Side-chain changes in a minibinder against a MerR-type domain

The binder covered a largely helical surface of its target, an HTH merR-type domain-containing protein from Pseudomonadota. That surface combined charged and polar side chains near the target's N-terminus, a partly hydrophobic patch in the middle of its sequence, and a helical face toward its C-terminus. All structures and outcomes described here were computed, and none rests on a binding measurement.

Target sequence: MSKFFKIKQASEQTGVHLETIRYYEKQGLIAPTHQQNGYRVFDENQLEQLRFIKTCRNIGLSLSNIKTLLQLQQTPNKQCNEINALAEQHLAYLDEQITELQQVKTFLMQFVGCENKTVDKCQIIQGIKEKE

Starting binder, 89 residues: GEKLKKILLRLQMRREAKEMAKVLEKVYKEEEGEDEDKDDKNSPISVLFHALLKFDFLMAALASNEELIAQHAKVQTAFEKLMEAKAAQ

The two are predicted to dock like this:
């Protein structure tokens, strides 16, 4: 026997906001059934899809990457080379983010020894003022 | 220099979007009702939610700073309209 969930129930059981679920439908990530009254209904498989998308977002995947993974879920016989390529692309994205944060950290570390100076002589303040 | 300025701008936009999302969550909880099963695509809440989601996905896709600035401006506009609607209540 199939159990169906309205959008608020789907939101509560997956931890995905109602507006986020509506956005995912708009973007083609999920396809709930619309009843005659216009209300969306979700089955358990679709709740699992929402949870999967939520996990993908938590690790920082792009919309394009999430679409690819959802399609691969539907073709379990497919070779893992597309998943490996996606993982490598995502690792490169993460490395770039780490590098950018490290650059900010390195910039700030130049000024850590400023404790015996007045604010007008502090290189941290001057460095911040020079950004844009 | 210039590379650092671009990094700091992206981080600032992310922080500002996060702060607007926090306000949106508060407003959203105050306005829940029976019609949540049907959407109003033009509501200030829906517009801001979707603008924030698009911004987040553009960040994950390594969109250019020009694209991020443009979308962040749409988020700010949607946020201002939500605050105007709330103040009129």

The binder's first helix lay against target residues E100 to F107, a long acidic loop approached target R22, Y39 and R40, and the second helix ran past target E19, Y23 and R57. Each candidate was made from the best design so far, called the baseline, and compared with it.

Candidate 1. Applied to the starting design, L9N was predicted to be binding-neutral. Neither leucine nor asparagine at this first-helix position made steady contact with the target. A hydrogen bond from binder E25 to target H17 disappeared without apparent cost, and the baseline stayed as it was.

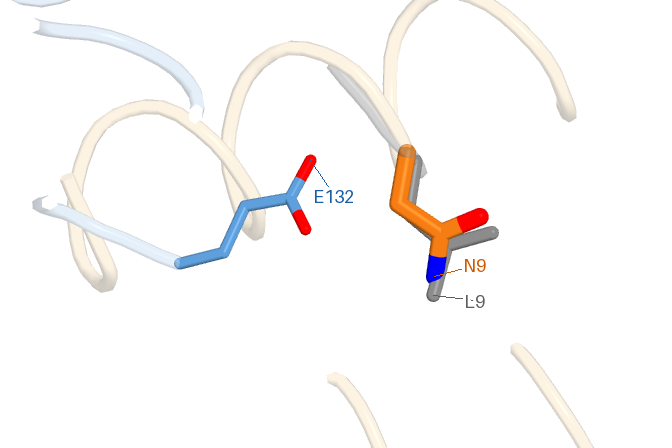
Binder mutation L9N is shown with target E132, with the old side chain in gray, the new one in orange and the target residue in blue. Each close-up shows one of several predicted models, with close polar atoms joined by dashes; the description keeps to bonds found in a majority of the models.

Candidate 2. The binder with L62Y was expected to bind about as avidly as the baseline. In this loop position, tyrosine preserved leucine's contact with target Y93 and also reached target E100, forming a hydrogen bond. The backbone of binder M59 gained a hydrogen bond to Y93. These additions brought no clear advantage, and leucine remained.

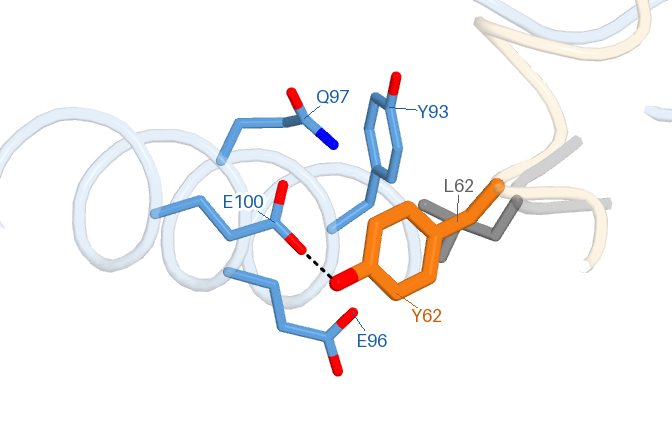
Binder mutation L62Y is shown with target Y93, E96, Q97 and E100.

Candidate 3. In silico, the D56E variant's affinity improved over the baseline. Both acids formed a salt bridge from the second helix to target R57, but glutamate is one methylene longer and may have met the arginine with less strain. Although binder F57 lost contact with target Y24, E56 was carried forward.

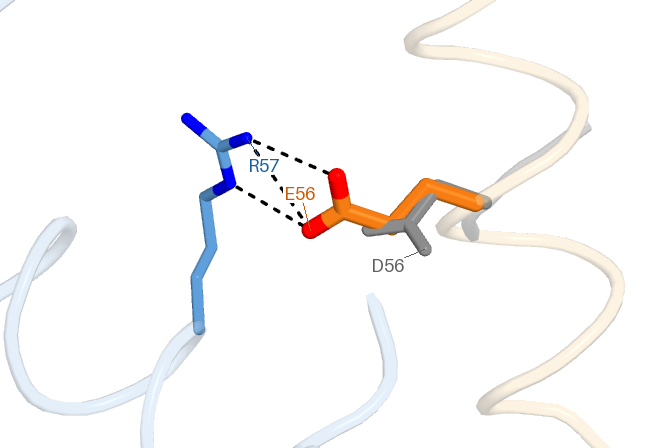
Binder mutation D56E is shown with target R57.

Candidate 4. Applied to the new baseline, F57L strongly disfavored predicted binding. The phenylalanine, in the second helix, had nestled among target Y23, R57, L63 and I66. With leucine, the binder could not be placed reliably, so its contacts were unknown. The smaller side chain probably could not replace a broad aromatic ring on this patch, and F57 was retained.

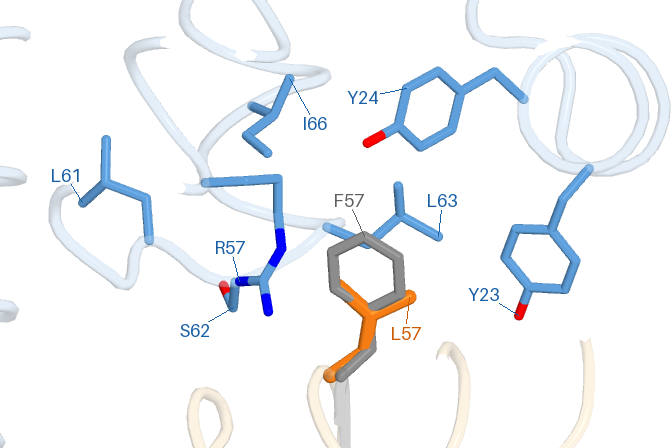
Binder mutation F57L is shown with target Y23, Y24, R57, L61, S62, L63 and I66.

Candidate 5. With D37N, the binder was predicted to hold the target about as tightly as the baseline did. Aspartate and asparagine both rested against target Y39, suggesting that the charge at this loop position contributed little in that arrangement. The mutation was not kept.

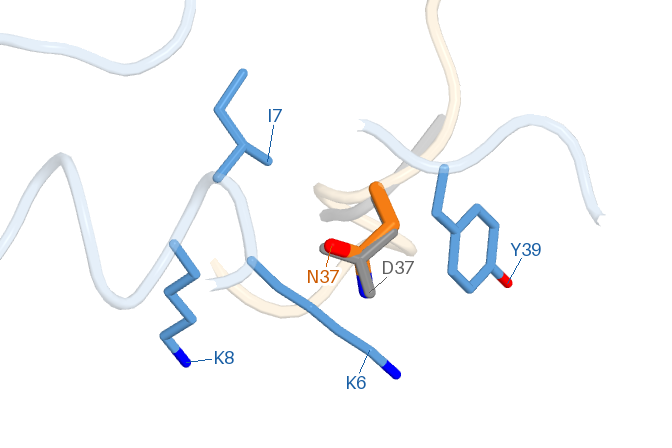
Binder mutation D37N is shown with target K6, I7, K8 and Y39.

Candidate 6. The K5R variant's computed affinity was on par with the baseline. Lysine in the first helix had touched K131 and E132 at the target's C-terminus, whereas arginine found no steady partner. Elsewhere, binder D37 gained contact with target R40. The terminal contacts appeared dispensable, but without a gain K5 stayed.

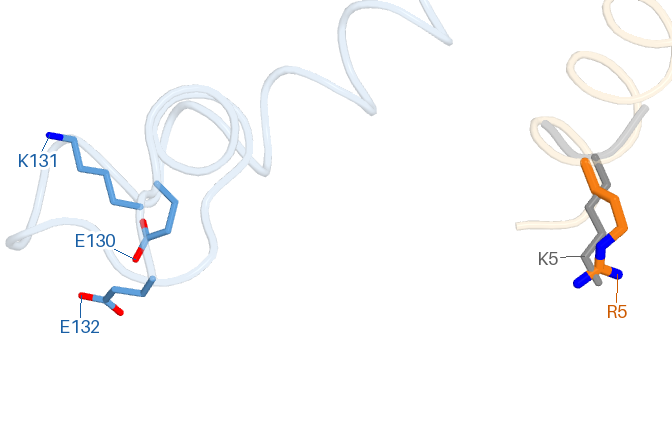
Binder mutation K5R is shown with target E130, K131 and E132.

Candidate 7. Applied together, I7R and H50S disfavored modelled binding. In the first helix, arginine kept isoleucine's contacts with target E100 and Q103 and added a hydrogen bond to Q103. In the second, histidine had hydrogen-bonded to the side chain and backbone of target E19 and leaned on Y23, while serine only grazed Y23. Losing histidine's contacts was a plausible cause, but neither mutation was tested alone. Both were discarded.

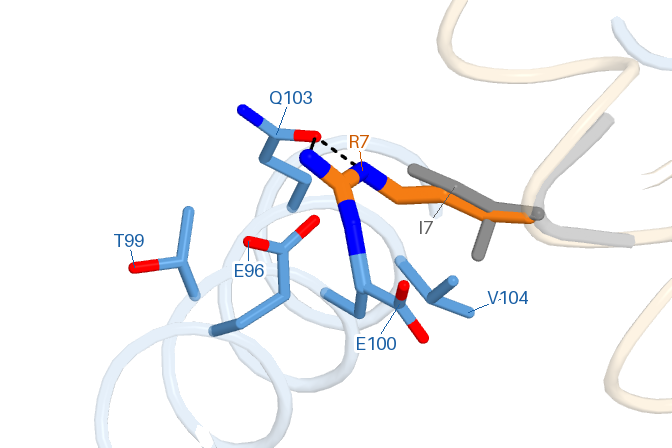
Binder mutation I7R is shown with target E96, T99, E100, Q103 and V104.

Candidate 8. The binder with E36A was expected to bind about as avidly as the baseline. Alanine gave up this loop residue's salt bridge to target K8, yet still touched K8, added contact with L18 and kept the backbone hydrogen bond to R22. Binder D35 also gained a hydrogen bond to target Y39. The salt bridge was perhaps minor or compensated for, and the baseline stood.

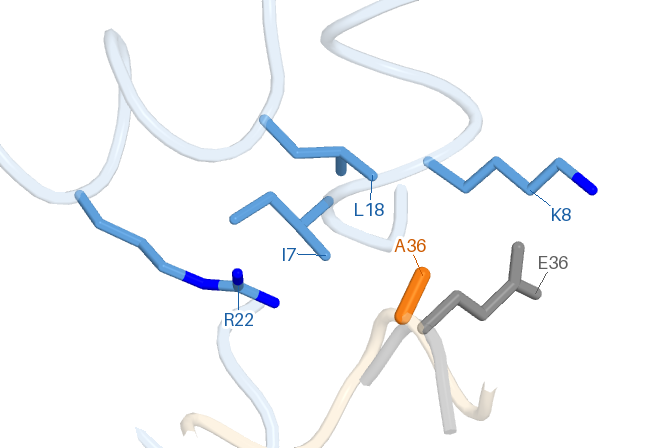
Binder mutation E36A is shown with target I7, K8, L18 and R22.

Candidate 9. In silico, the D35Y variant's affinity roughly matched the baseline. The loop aspartate had only brushed target Y39, and tyrosine made no lasting contact, so its larger surface apparently went unused. Binder D39 lost its packing against target R22 with no evident penalty. D35 remained.

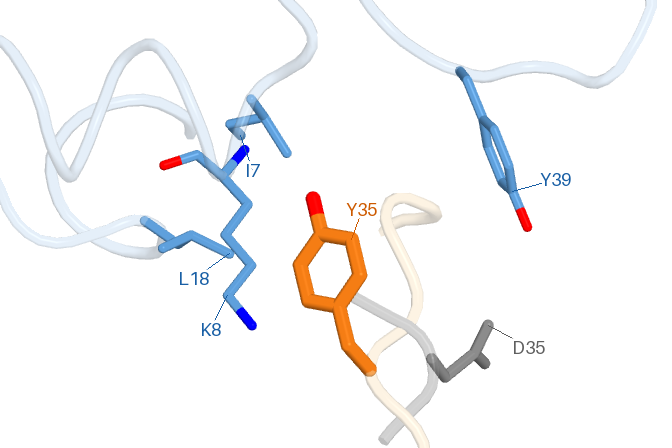
Binder mutation D35Y is shown with target I7, K8, L18 and Y39.

Candidate 10. Applied to the baseline, F49S strongly favored predicted binding. Phenylalanine in the second helix had pressed against target H17 and E19, whereas serine touched only E19. Binder D39 also ceased to pack against target R22. Lost contacts alone did not explain the gain, but a bulky hydrophobic ring may have crowded this polar site or kept water from the E19 carboxylate. S49 joined E56 in the baseline.

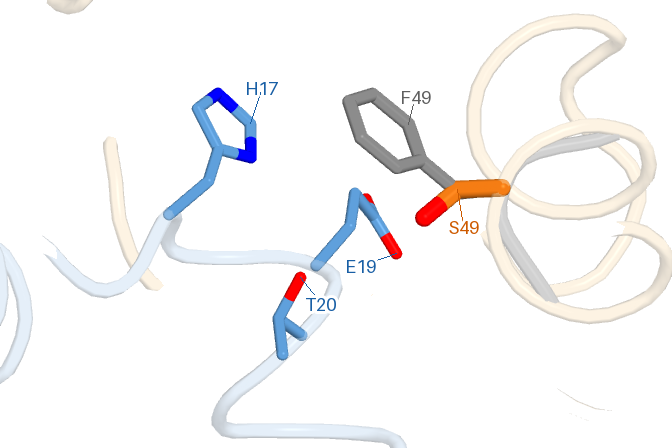
Binder mutation F49S is shown with target H17, E19 and T20.

Candidate 11. The binder with Y28I was expected to bind less avidly than the baseline. Tyrosine, late in the first helix, had reached target H17, while the shorter isoleucine made no steady contact. In the current baseline, binder D37 touched target I7, formed a salt bridge with R22 and hydrogen-bonded to the R40 backbone, and these interactions also vanished. Y28 may therefore have helped to position the acidic loop, and it was retained.

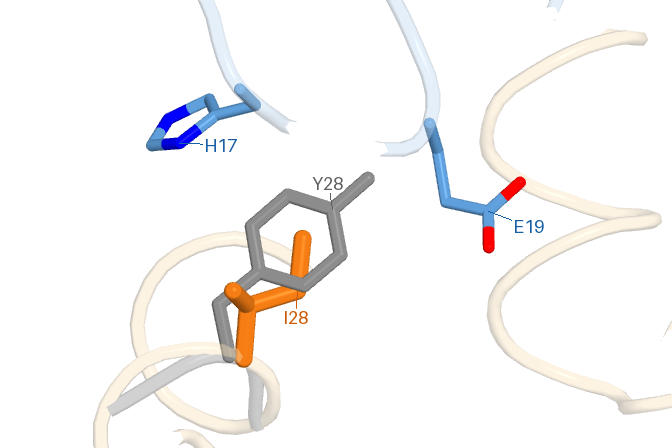
Binder mutation Y28I is shown with target H17 and E19.

Candidate 12. With L4M and D39Q, computed affinity was on par with the baseline. Methionine in the first helix preserved leucine's hydrophobic contacts with target V104 and F107 and also reached Q103. In the loop, glutamine replaced salt bridges to target R22 and R40 with packing against R22 and a hydrogen bond to R40. The mutations could have been individually neutral or have offset each other, and neither was adopted.

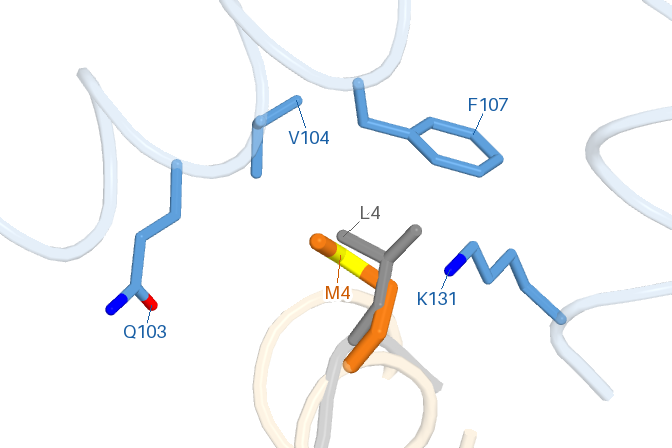
Binder mutation L4M is shown with target Q103, V104, F107 and K131.

Candidate 13. Applied together, K54D and L62A favored modelled binding. Lysine in the second helix had scarcely reached target Y23, whereas aspartate accepted a hydrogen bond from it. Alanine maintained leucine's contact with target Y93. Binder F57 gained contact with target S62, and the binder's M59 backbone hydrogen-bonded to Y93, as it had without benefit in candidate 2. The new bond to Y23 or a closer fit around alanine may have helped, but their contributions could not be separated. Both mutations entered the baseline.

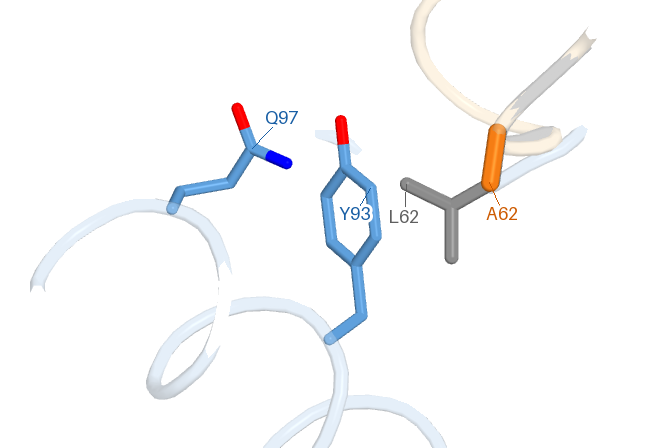
Binder mutation L62A is shown with target Y93 and Q97.

Candidate 14. The binder with S49Y was predicted to bind less avidly than the baseline. Serine had touched only target E19, while tyrosine, like the earlier phenylalanine, also met H17. The acidic loop changed partners: binder E36 gained a salt bridge to target K8 and contact with L18, and binder K38 a backbone hydrogen bond to target R22, but binder D37 lost the same interactions as in candidate 11. An aromatic ring again seemed too bulky here, even with a hydroxyl group, and S49 stayed.

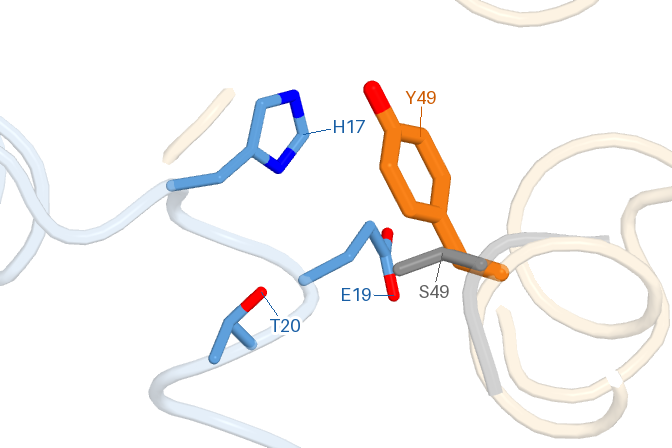
Binder mutation S49Y is shown with target H17, E19 and T20.

Candidate 15. In silico, the D39E variant's affinity was level with the baseline. The longer acid kept the loop's salt bridge to target R40 but merely lay against R22, with which aspartate had also paired. The substitution that helped at binder position 56 thus offered no clear benefit here and was not kept.

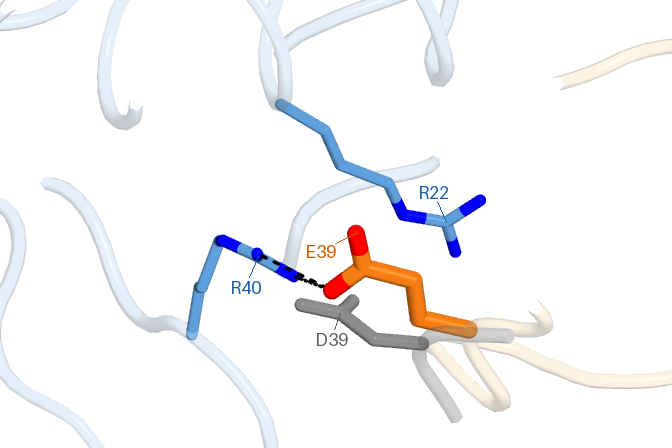
Binder mutation D39E is shown with target R22 and R40.

Candidate 16. Applied to the baseline, S49T was predicted to be binding-neutral. Threonine, like serine, touched target E19 without engaging H17, consistent with a preference for small polar side chains. Binder H50 lost its hydrogen bonds to E19 at no apparent cost, which cautioned against blaming those bonds alone for the decline in candidate 7. Serine remained.

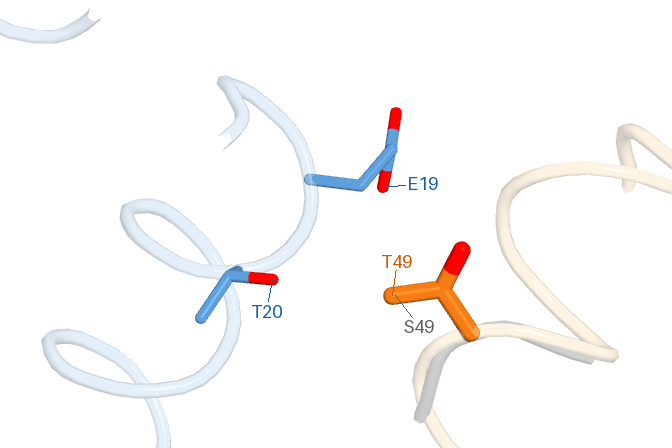
Binder mutation S49T is shown with target E19 and T20.

The best design overall was candidate 13, which carried F49S, K54D, D56E and L62A. Its predicted binding ranked far above that of the starting design, and its interface was modelled with confidence.

Final binder: GEKLKKILLRLQMRREAKEMAKVLEKVYKEEEGEDEDKDDKNSPISVLSHALLDFEFLMAAAASNEELIAQHAKVQTAFEKLMEAKAAQ

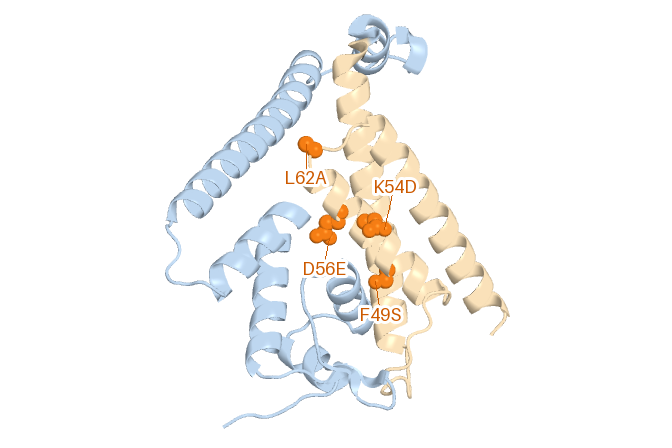
The final complex is shown with the target in pale blue, the binder in pale orange and the side chains that differ from the start as orange spheres.

Against this target, the predictions favored an interface built around the binder's second helix: phenylalanine at 57 against target Y23, R57, L63 and I66, glutamate at 56 paired with target R57, and a small hydroxyl-bearing residue at 49 beside target E19. Aspartate at 54 and alanine at 62, facing target Y23 and Y93 respectively, were favored as a pair. In the first helix, tyrosine was preferred at 28, next to target H17. Hydrophobic binder residues 4, 7, 8 and 11 covered the target's C-terminal helical face, and binder D37 and D39 paired with target R22 and R40, although the need for these side chains was not established individually.

The predictions argued against aromatic bulk at binder position 49, against trading the rings at 57 and 28 for smaller aliphatic groups, and against combining I7R with H50S. On the whole they favored side chains whose size and polarity suited the local surface, and added contacts alone were a poor guide to predicted affinity.